The target is the molybdopterin synthase sulfur carrier subunit from Acidobacteriota.

Target sequence: MKREICIRVMFFASTADVVGKRTIEVLVPEGSKSKELFDKLIAEFPELSDKKLLFAVNQEYANGNEVLRDGDEVAIFTPVSGG

Starting nanobody, numbered sequentially along the chain: QVQLQESGGGSVQAGGSLRLSCVASGSSYILLGIDWYRQAPGKQRELVAGIYGKEITFYGDFVKGRFTISRDNAKNTVYLQMDSLKPEDTAVYYCAALFRTGSPSYEEYWGHGTQVTVSS

In silico complex, binder last:
Amino acid sequence: MKREICIRVMFFASTADVVGKRTIEVLVPEGSKSKELFDKLIAEFPELSDKKLLFAVNQEYANGNEVLRDGDEVAIFTPVSGG
Amino acid sequence: QVQLQESGGGSVQAGGSLRLSCVASGSSYILLGIDWYRQAPGKQRELVAGIYGKEITFYGDFVKGRFTISRDNAKNTVYLQMDSLKPEDTAVYYCAALFRTGSPSYEEYWGHGTQVTVSS
């Protein structure tokens, strides 16, 4: 059984409205990169794919290459309107 | 007992400015972020602006550069500067705060709202 780590995901702006929750916990394999978590979230909440999204890991903008650690904080938001 | 207090609302003529404040009190918890929402009668609540951490900000579509959110960490206060106000901005404005209450525990709190009225 792979070790899993727990990531606290927070939804801001319209992403919270789309998901219907402010925060969730997500389990990912130890050693996962942030992009893998972002892809998993979009797969679980497909309505997010209709929006321009930005992500942060531990209060810094993320590019998808961050290696996640247990207890990491991930935030999701829409920075600008545009359709 | 966390309390959020909005202030700075009031009446102003179109084209005018207001500055809203949201002050968090009664807590030793770490403030992660504050969002401002607004709700006019008969309409759904909508995002106006938000700030997460020190520098991550985001705005609702209708803002179009007219509003600026900022944070004074020393005072545990978030400000919303509203310029170029329009009658369509008339609403009750609420702040909502996300606190880290433990690791990894979080709680969200809402203020009671402050009325903004913009006359044409």

Every structure and change in binding described here was predicted by a computational model, and none was observed experimentally.

The first trial made I56L/L98A in the starting nanobody, which served as the reference. In CDR2, I56 lay against target Y61 and F77, while L98 in CDR3 touched target M10 and F12. The pair was predicted to be damaging. The variant could not be placed reliably on the target. Alanine may have left a gap beside two hydrophobic side chains, but the substitutions were not tested separately here.

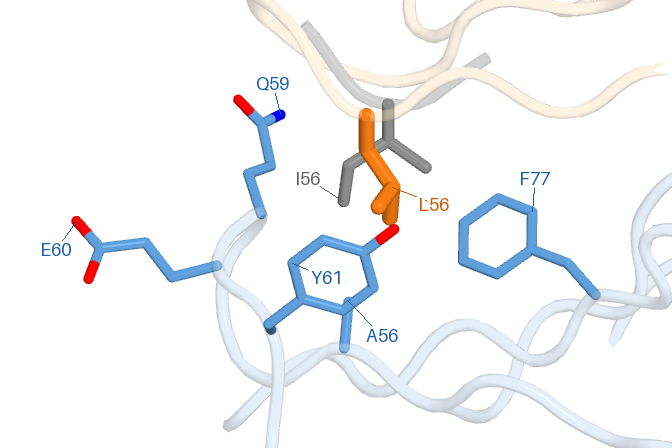
I56L beside target Q59, Y61 and F77, with the old side chain in gray, the new one in orange and target residues in blue. Throughout, dashed lines are the polar contacts of just the one model drawn; a bond that most other predictions lack is treated as absent in the text.

Trial 2 combined L98F/E108D in CDR3, changing the leucine on target M10 and F12 and a glutamate that formed a salt bridge with target R22. The modelled interface improved, and this design became the reference. F98 kept the leucine's partners and also reached R22 and T23, the shorter D108 preserved the salt bridge, and binder S103 gained a hydrogen bond to target R8. The broad ring plausibly covered more of the hydrophobic patch, although the gain belonged to the pair.

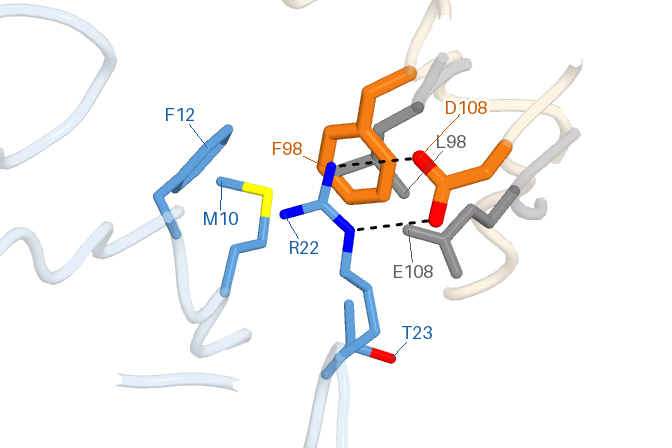
L98F/E108D with target M10, F12, R22 and T23.

Next came L32V/Y52K. In CDR1, L32 only grazed target M10, Q59 and E73, whereas Y52 in CDR2 rested against M10, F12, Q59, A75 and F77. The variant was far inferior by the score, and its binding mode was uncertain. Putting a charged lysine on a largely nonpolar surface was the likelier cause, though the valine may have contributed.

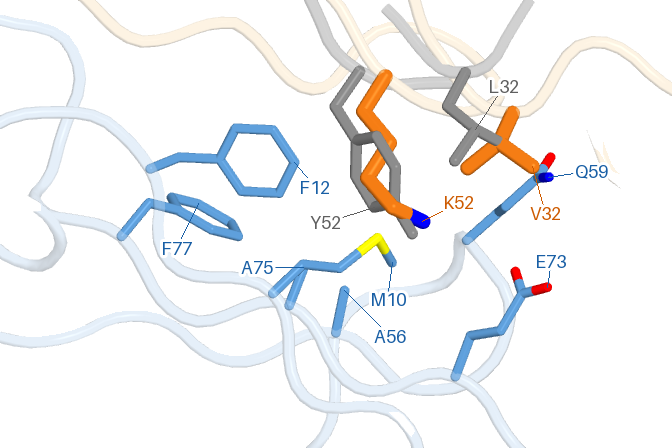
L32V/Y52K among target M10, F12, Q59, E73, A75 and F77.

Trial 4 introduced T57Y/Y59G in CDR2, where T57 brushed target Y61 and Y59 touched G82 in the target's C-terminal tail. These substitutions were predicted to diminish binding sharply. No dependable complex emerged. Glycine removes a ring and can loosen the backbone, while tyrosine adds bulk, so either could have unsettled this segment.

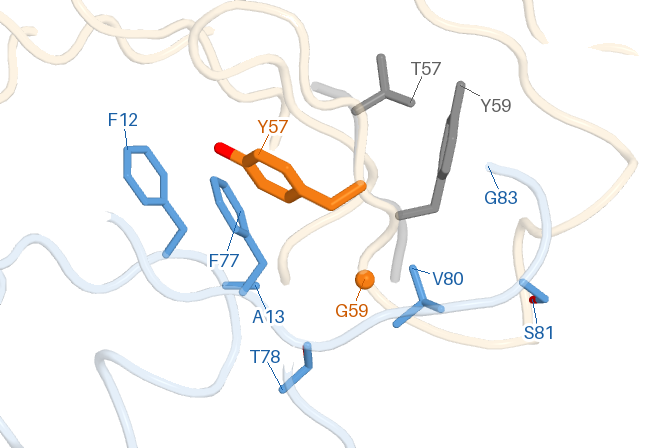
T57Y/Y59G, laid onto the reference's pose, near target F77, T78, V80 and G83.

In trial 5, F98W enlarged the binder ring that contacted target M10, F12, R22 and T23. The modelled interface deteriorated. With no trustworthy placement to inspect, one could only suspect that the indole was too large for the site.

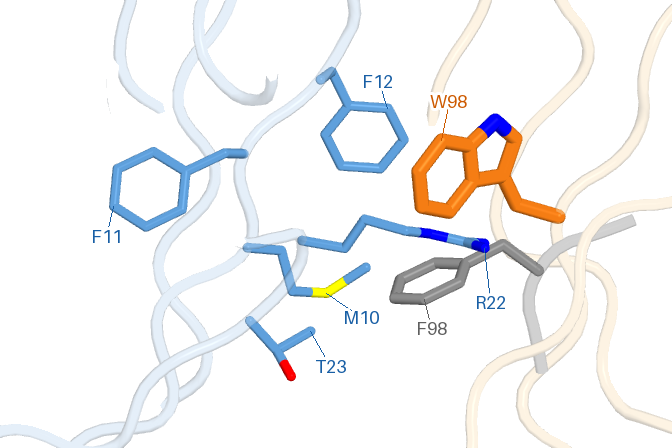
F98W with target M10, F12, R22 and T23.

Trial 6, F98Y, added a hydroxyl to the same ring, with the same four target neighbours. It was predicted to be damaging. Y98 stayed on F12 and hydrogen-bonded to R22, but lost M10 and T23, and the salt bridge from binder D108 to R22 disappeared. Binder Y52 gained a hydrogen bond to target E73 while leaving M10, and binder Y106 left T23. The new polar bonds apparently did not repay the lost packing and charge pairing.

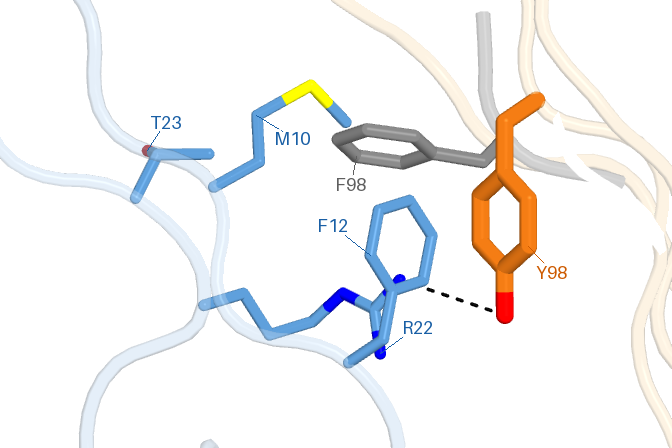
F98Y with target M10, F12, R22 and T23.

Trial 7 tested L32T, replacing the binder leucine that lightly touched target M10, Q59 and E73. By the score it was inferior to the reference, and the model gave no firm pose. Such light contacts did not explain the loss; a small, β-branched residue may have suited the shape of CDR1 poorly.

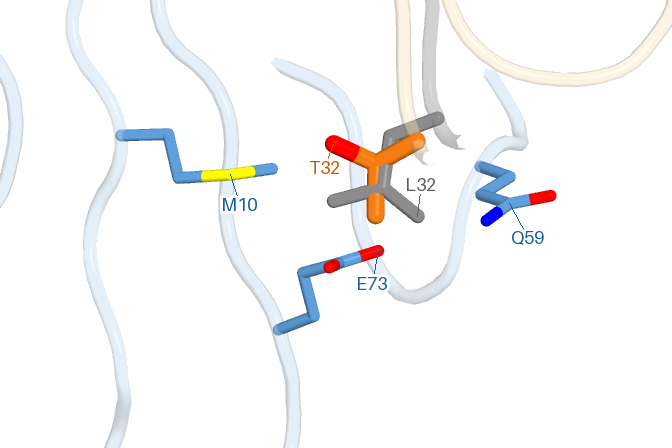
L32T near target M10, Q59 and E73.

Y59F, in trial 8, removed the hydroxyl from the binder tyrosine lying against target G82. The substitution was predicted to be tolerated, with no real gain, and was not kept. F59 touched V80 and G83 instead, and binder G65 formed a backbone hydrogen bond with G82. The hydroxyl seemed dispensable, perhaps because the glycine-rich tail could adjust around either ring.

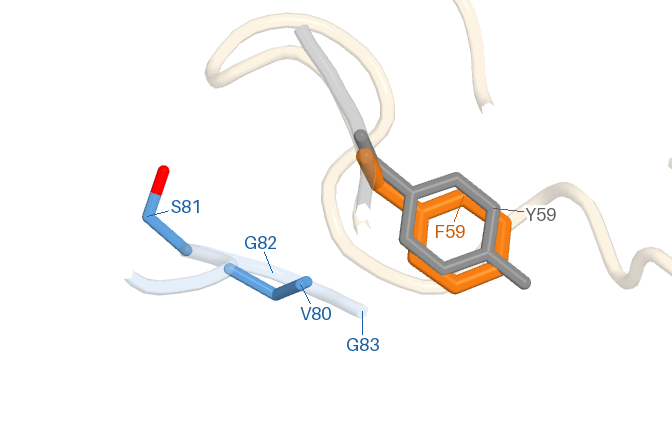
Y59F beside target V80, S81, G82 and G83.

Trial 9 paired F58Y/F98L. In CDR2, F58 sat against target F12, A13 and F77, while F98 covered M10, F12, R22 and T23. The modelled interface was about as good as before, and the reference stayed. Y58 retained only F77, and L98 lost T23. Binder S103 and P104 lost contacts with target R8 and E25, respectively, but binder R100 was also no longer close to the like-charged R8. These effects may have offset one another, and the result cautioned against crediting F98 alone in trial 2.

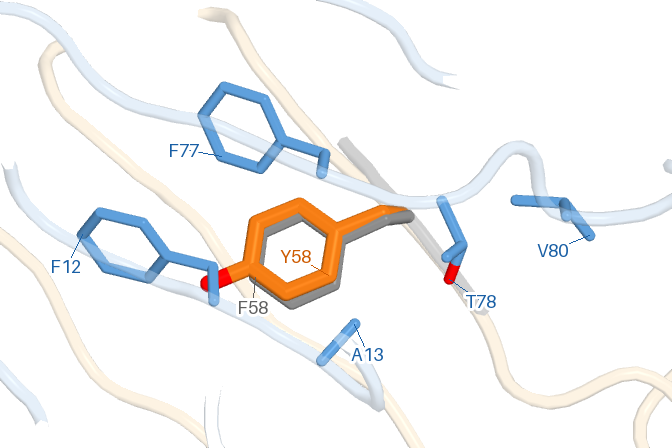
F58Y near target F12, A13, F77, T78 and V80.

In trial 10, T57N/Y59F revisited the binder residues that skimmed target Y61 and touched G82. The pair was predicted to be neutral and was not carried forward. N57 still made only a glancing contact with Y61, and F59 lay against V80. Unlike trial 4, this kept a small residue at 57 and a ring at 59, which may have been enough.

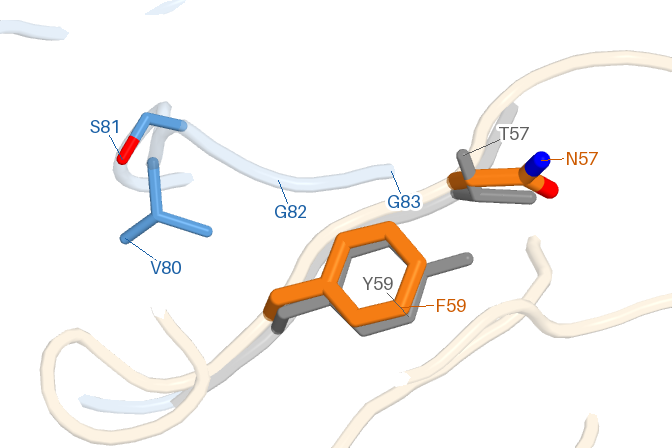
T57N/Y59F beside target V80, S81, G82 and G83.

Trial 11, F98Q, put a flexible amide in place of the binder ring on target M10, F12, R22 and T23. The modelled interface deteriorated severely, leaving no credible pose. Together with the tyrosine result, this suggested that position 98 was a poor place for polar groups.

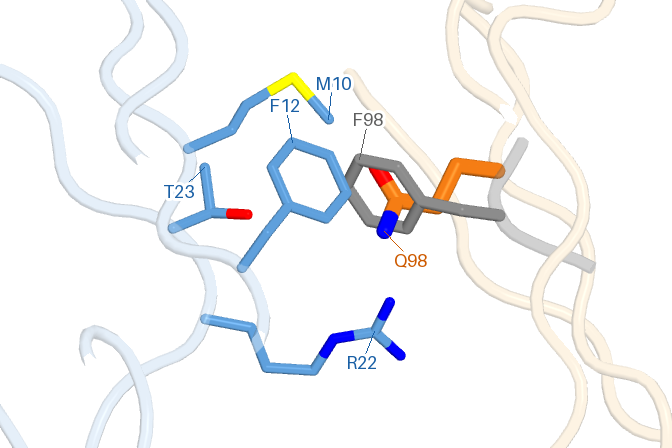
F98Q with target M10, F12, R22 and T23.

Trial 12 made Y52I/I56S in CDR2. Y52 spanned target M10, F12, Q59, A75 and F77, and I56 contacted E60, Y61 and F77. The combination was predicted to be highly damaging. The complex could not be modelled with confidence. Shrinking both side chains probably stripped away much of the cover around F77, though their separate shares were unknown.

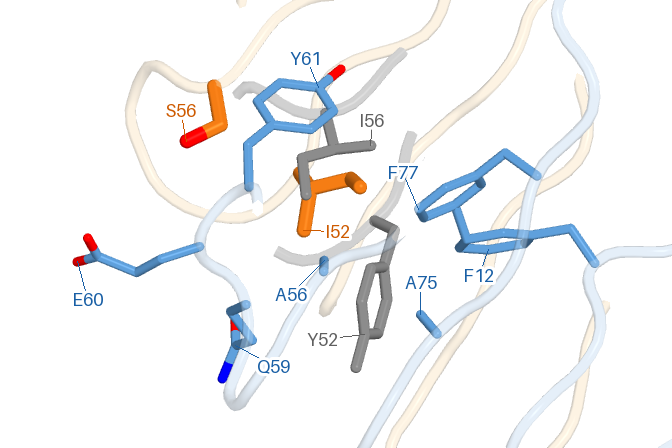
Y52I/I56S among target F12, Q59, E60, Y61, A75 and F77.

Y106G, in trial 13, removed a CDR3 side chain that lay against target R8, M10, T23 and E73 and hydrogen-bonded to E73. This was predicted to diminish binding. G106 barely reached T23, and binder S103 and P104 lost their contacts with R8. In return, binder L32 settled against M10 and E73, binder F99 made a backbone hydrogen bond to R8, and binder R100 no longer sat near that arginine. The rearrangement seemingly could not replace a residue that supplied both packing and a polar anchor.

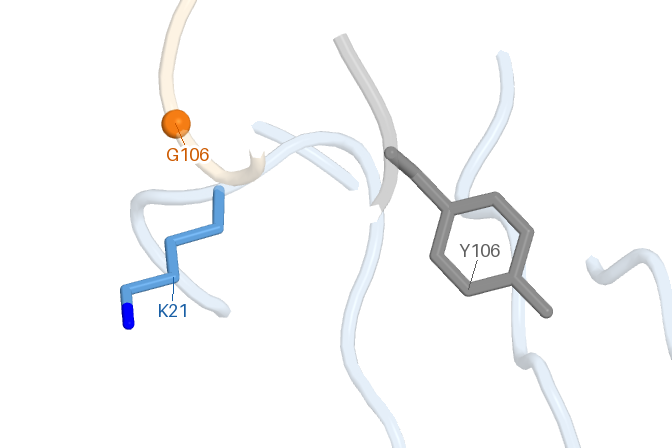
Y106G, with the old binder laid onto the new pose and target K21 drawn.

Trial 14 added a methyl group in CDR1 through G33A, at a glycine with no consistent target contact. The substitution was predicted to be advantageous, and the variant became the reference. A33 touched target F12, and neighbouring binder L32 now pressed against M10. The methyl probably filled a small gap, and alanine may also have steadied the loop.

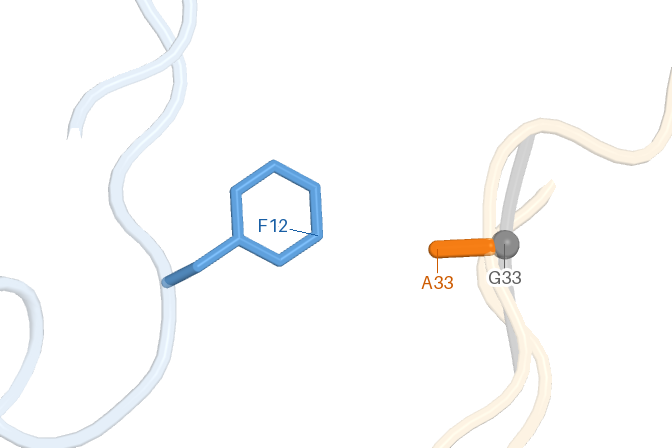
G33A beside target F12.

Trial 15 tested I56L alone, changing the binder isoleucine that contacted target E60, Y61 and F77. The result was inferior by the score. L56 kept Y61 and reached Q59 but lost E60 and F77, while binder L32 and Y106 lost M10 and R8, respectively. The two residues are isomers, so the difference probably lay in branching, with isoleucine better shaped to reach F77. This substitution could therefore also have contributed to the loss in trial 1.

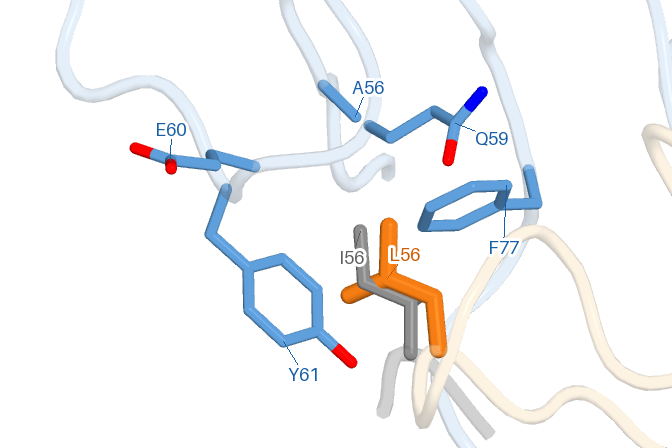
I56L near target Q59, E60, Y61 and F77.

In trial 16, F58W enlarged the CDR2 ring that, in the current reference, touched target F12 and F77. It was predicted to boost binding and was kept. W58 held both partners and added A13, although binder L32 lost M10 and binder Y52 lost F77. The wider indole appeared to bridge this hydrophobic surface more fully, using room that position 98 may have lacked.

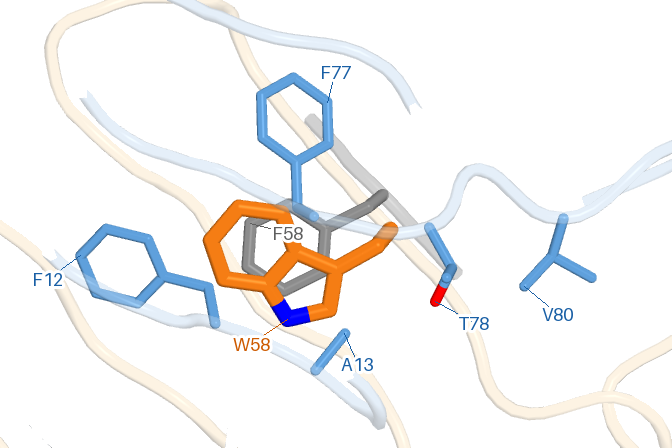
F58W with target F12, A13, F77, T78 and V80.

This design, G33A/F58W/L98F/E108D, was the best overall. It was far superior to the starting nanobody by the score, and its interface was predicted with confidence.

Final sequence: QVQLQESGGGSVQAGGSLRLSCVASGSSYILLAIDWYRQAPGKQRELVAGIYGKEITWYGDFVKGRFTISRDNAKNTVYLQMDSLKPEDTAVYYCAAFFRTGSPSYEDYWGHGTQVTVSS

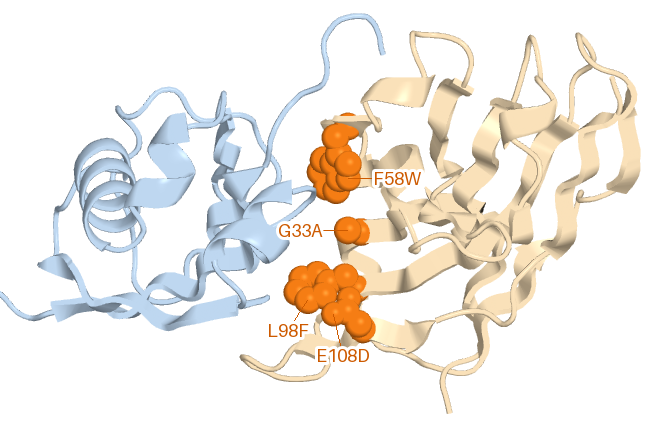
The whole final complex, with the target in pale blue, the binder in pale orange and side chains that differ from the start as orange spheres.

The predictions favored close, nonpolar cover of target M10, F12, A13 and F77, with side chains matched to the space available. On the binder, that meant a small alanine at 33, tyrosine at 52, β-branched isoleucine at 56, tryptophan at 58 and phenylalanine at 98, with framework L47 against A13. Around this core, binder Y106 packed on the target and hydrogen-bonded to its E73, while binder R100 and an acidic residue at 108 formed salt bridges with target E73 and R22, respectively. Binder position 59 accepted tyrosine or phenylalanine against the target's tail.

The predictions disfavored tryptophan or polar groups at binder position 98, leucine at 56, threonine at 32 and glycine at 106. Removing the rings at 52 or 59 also looked risky, though those losses were seen only in paired substitutions.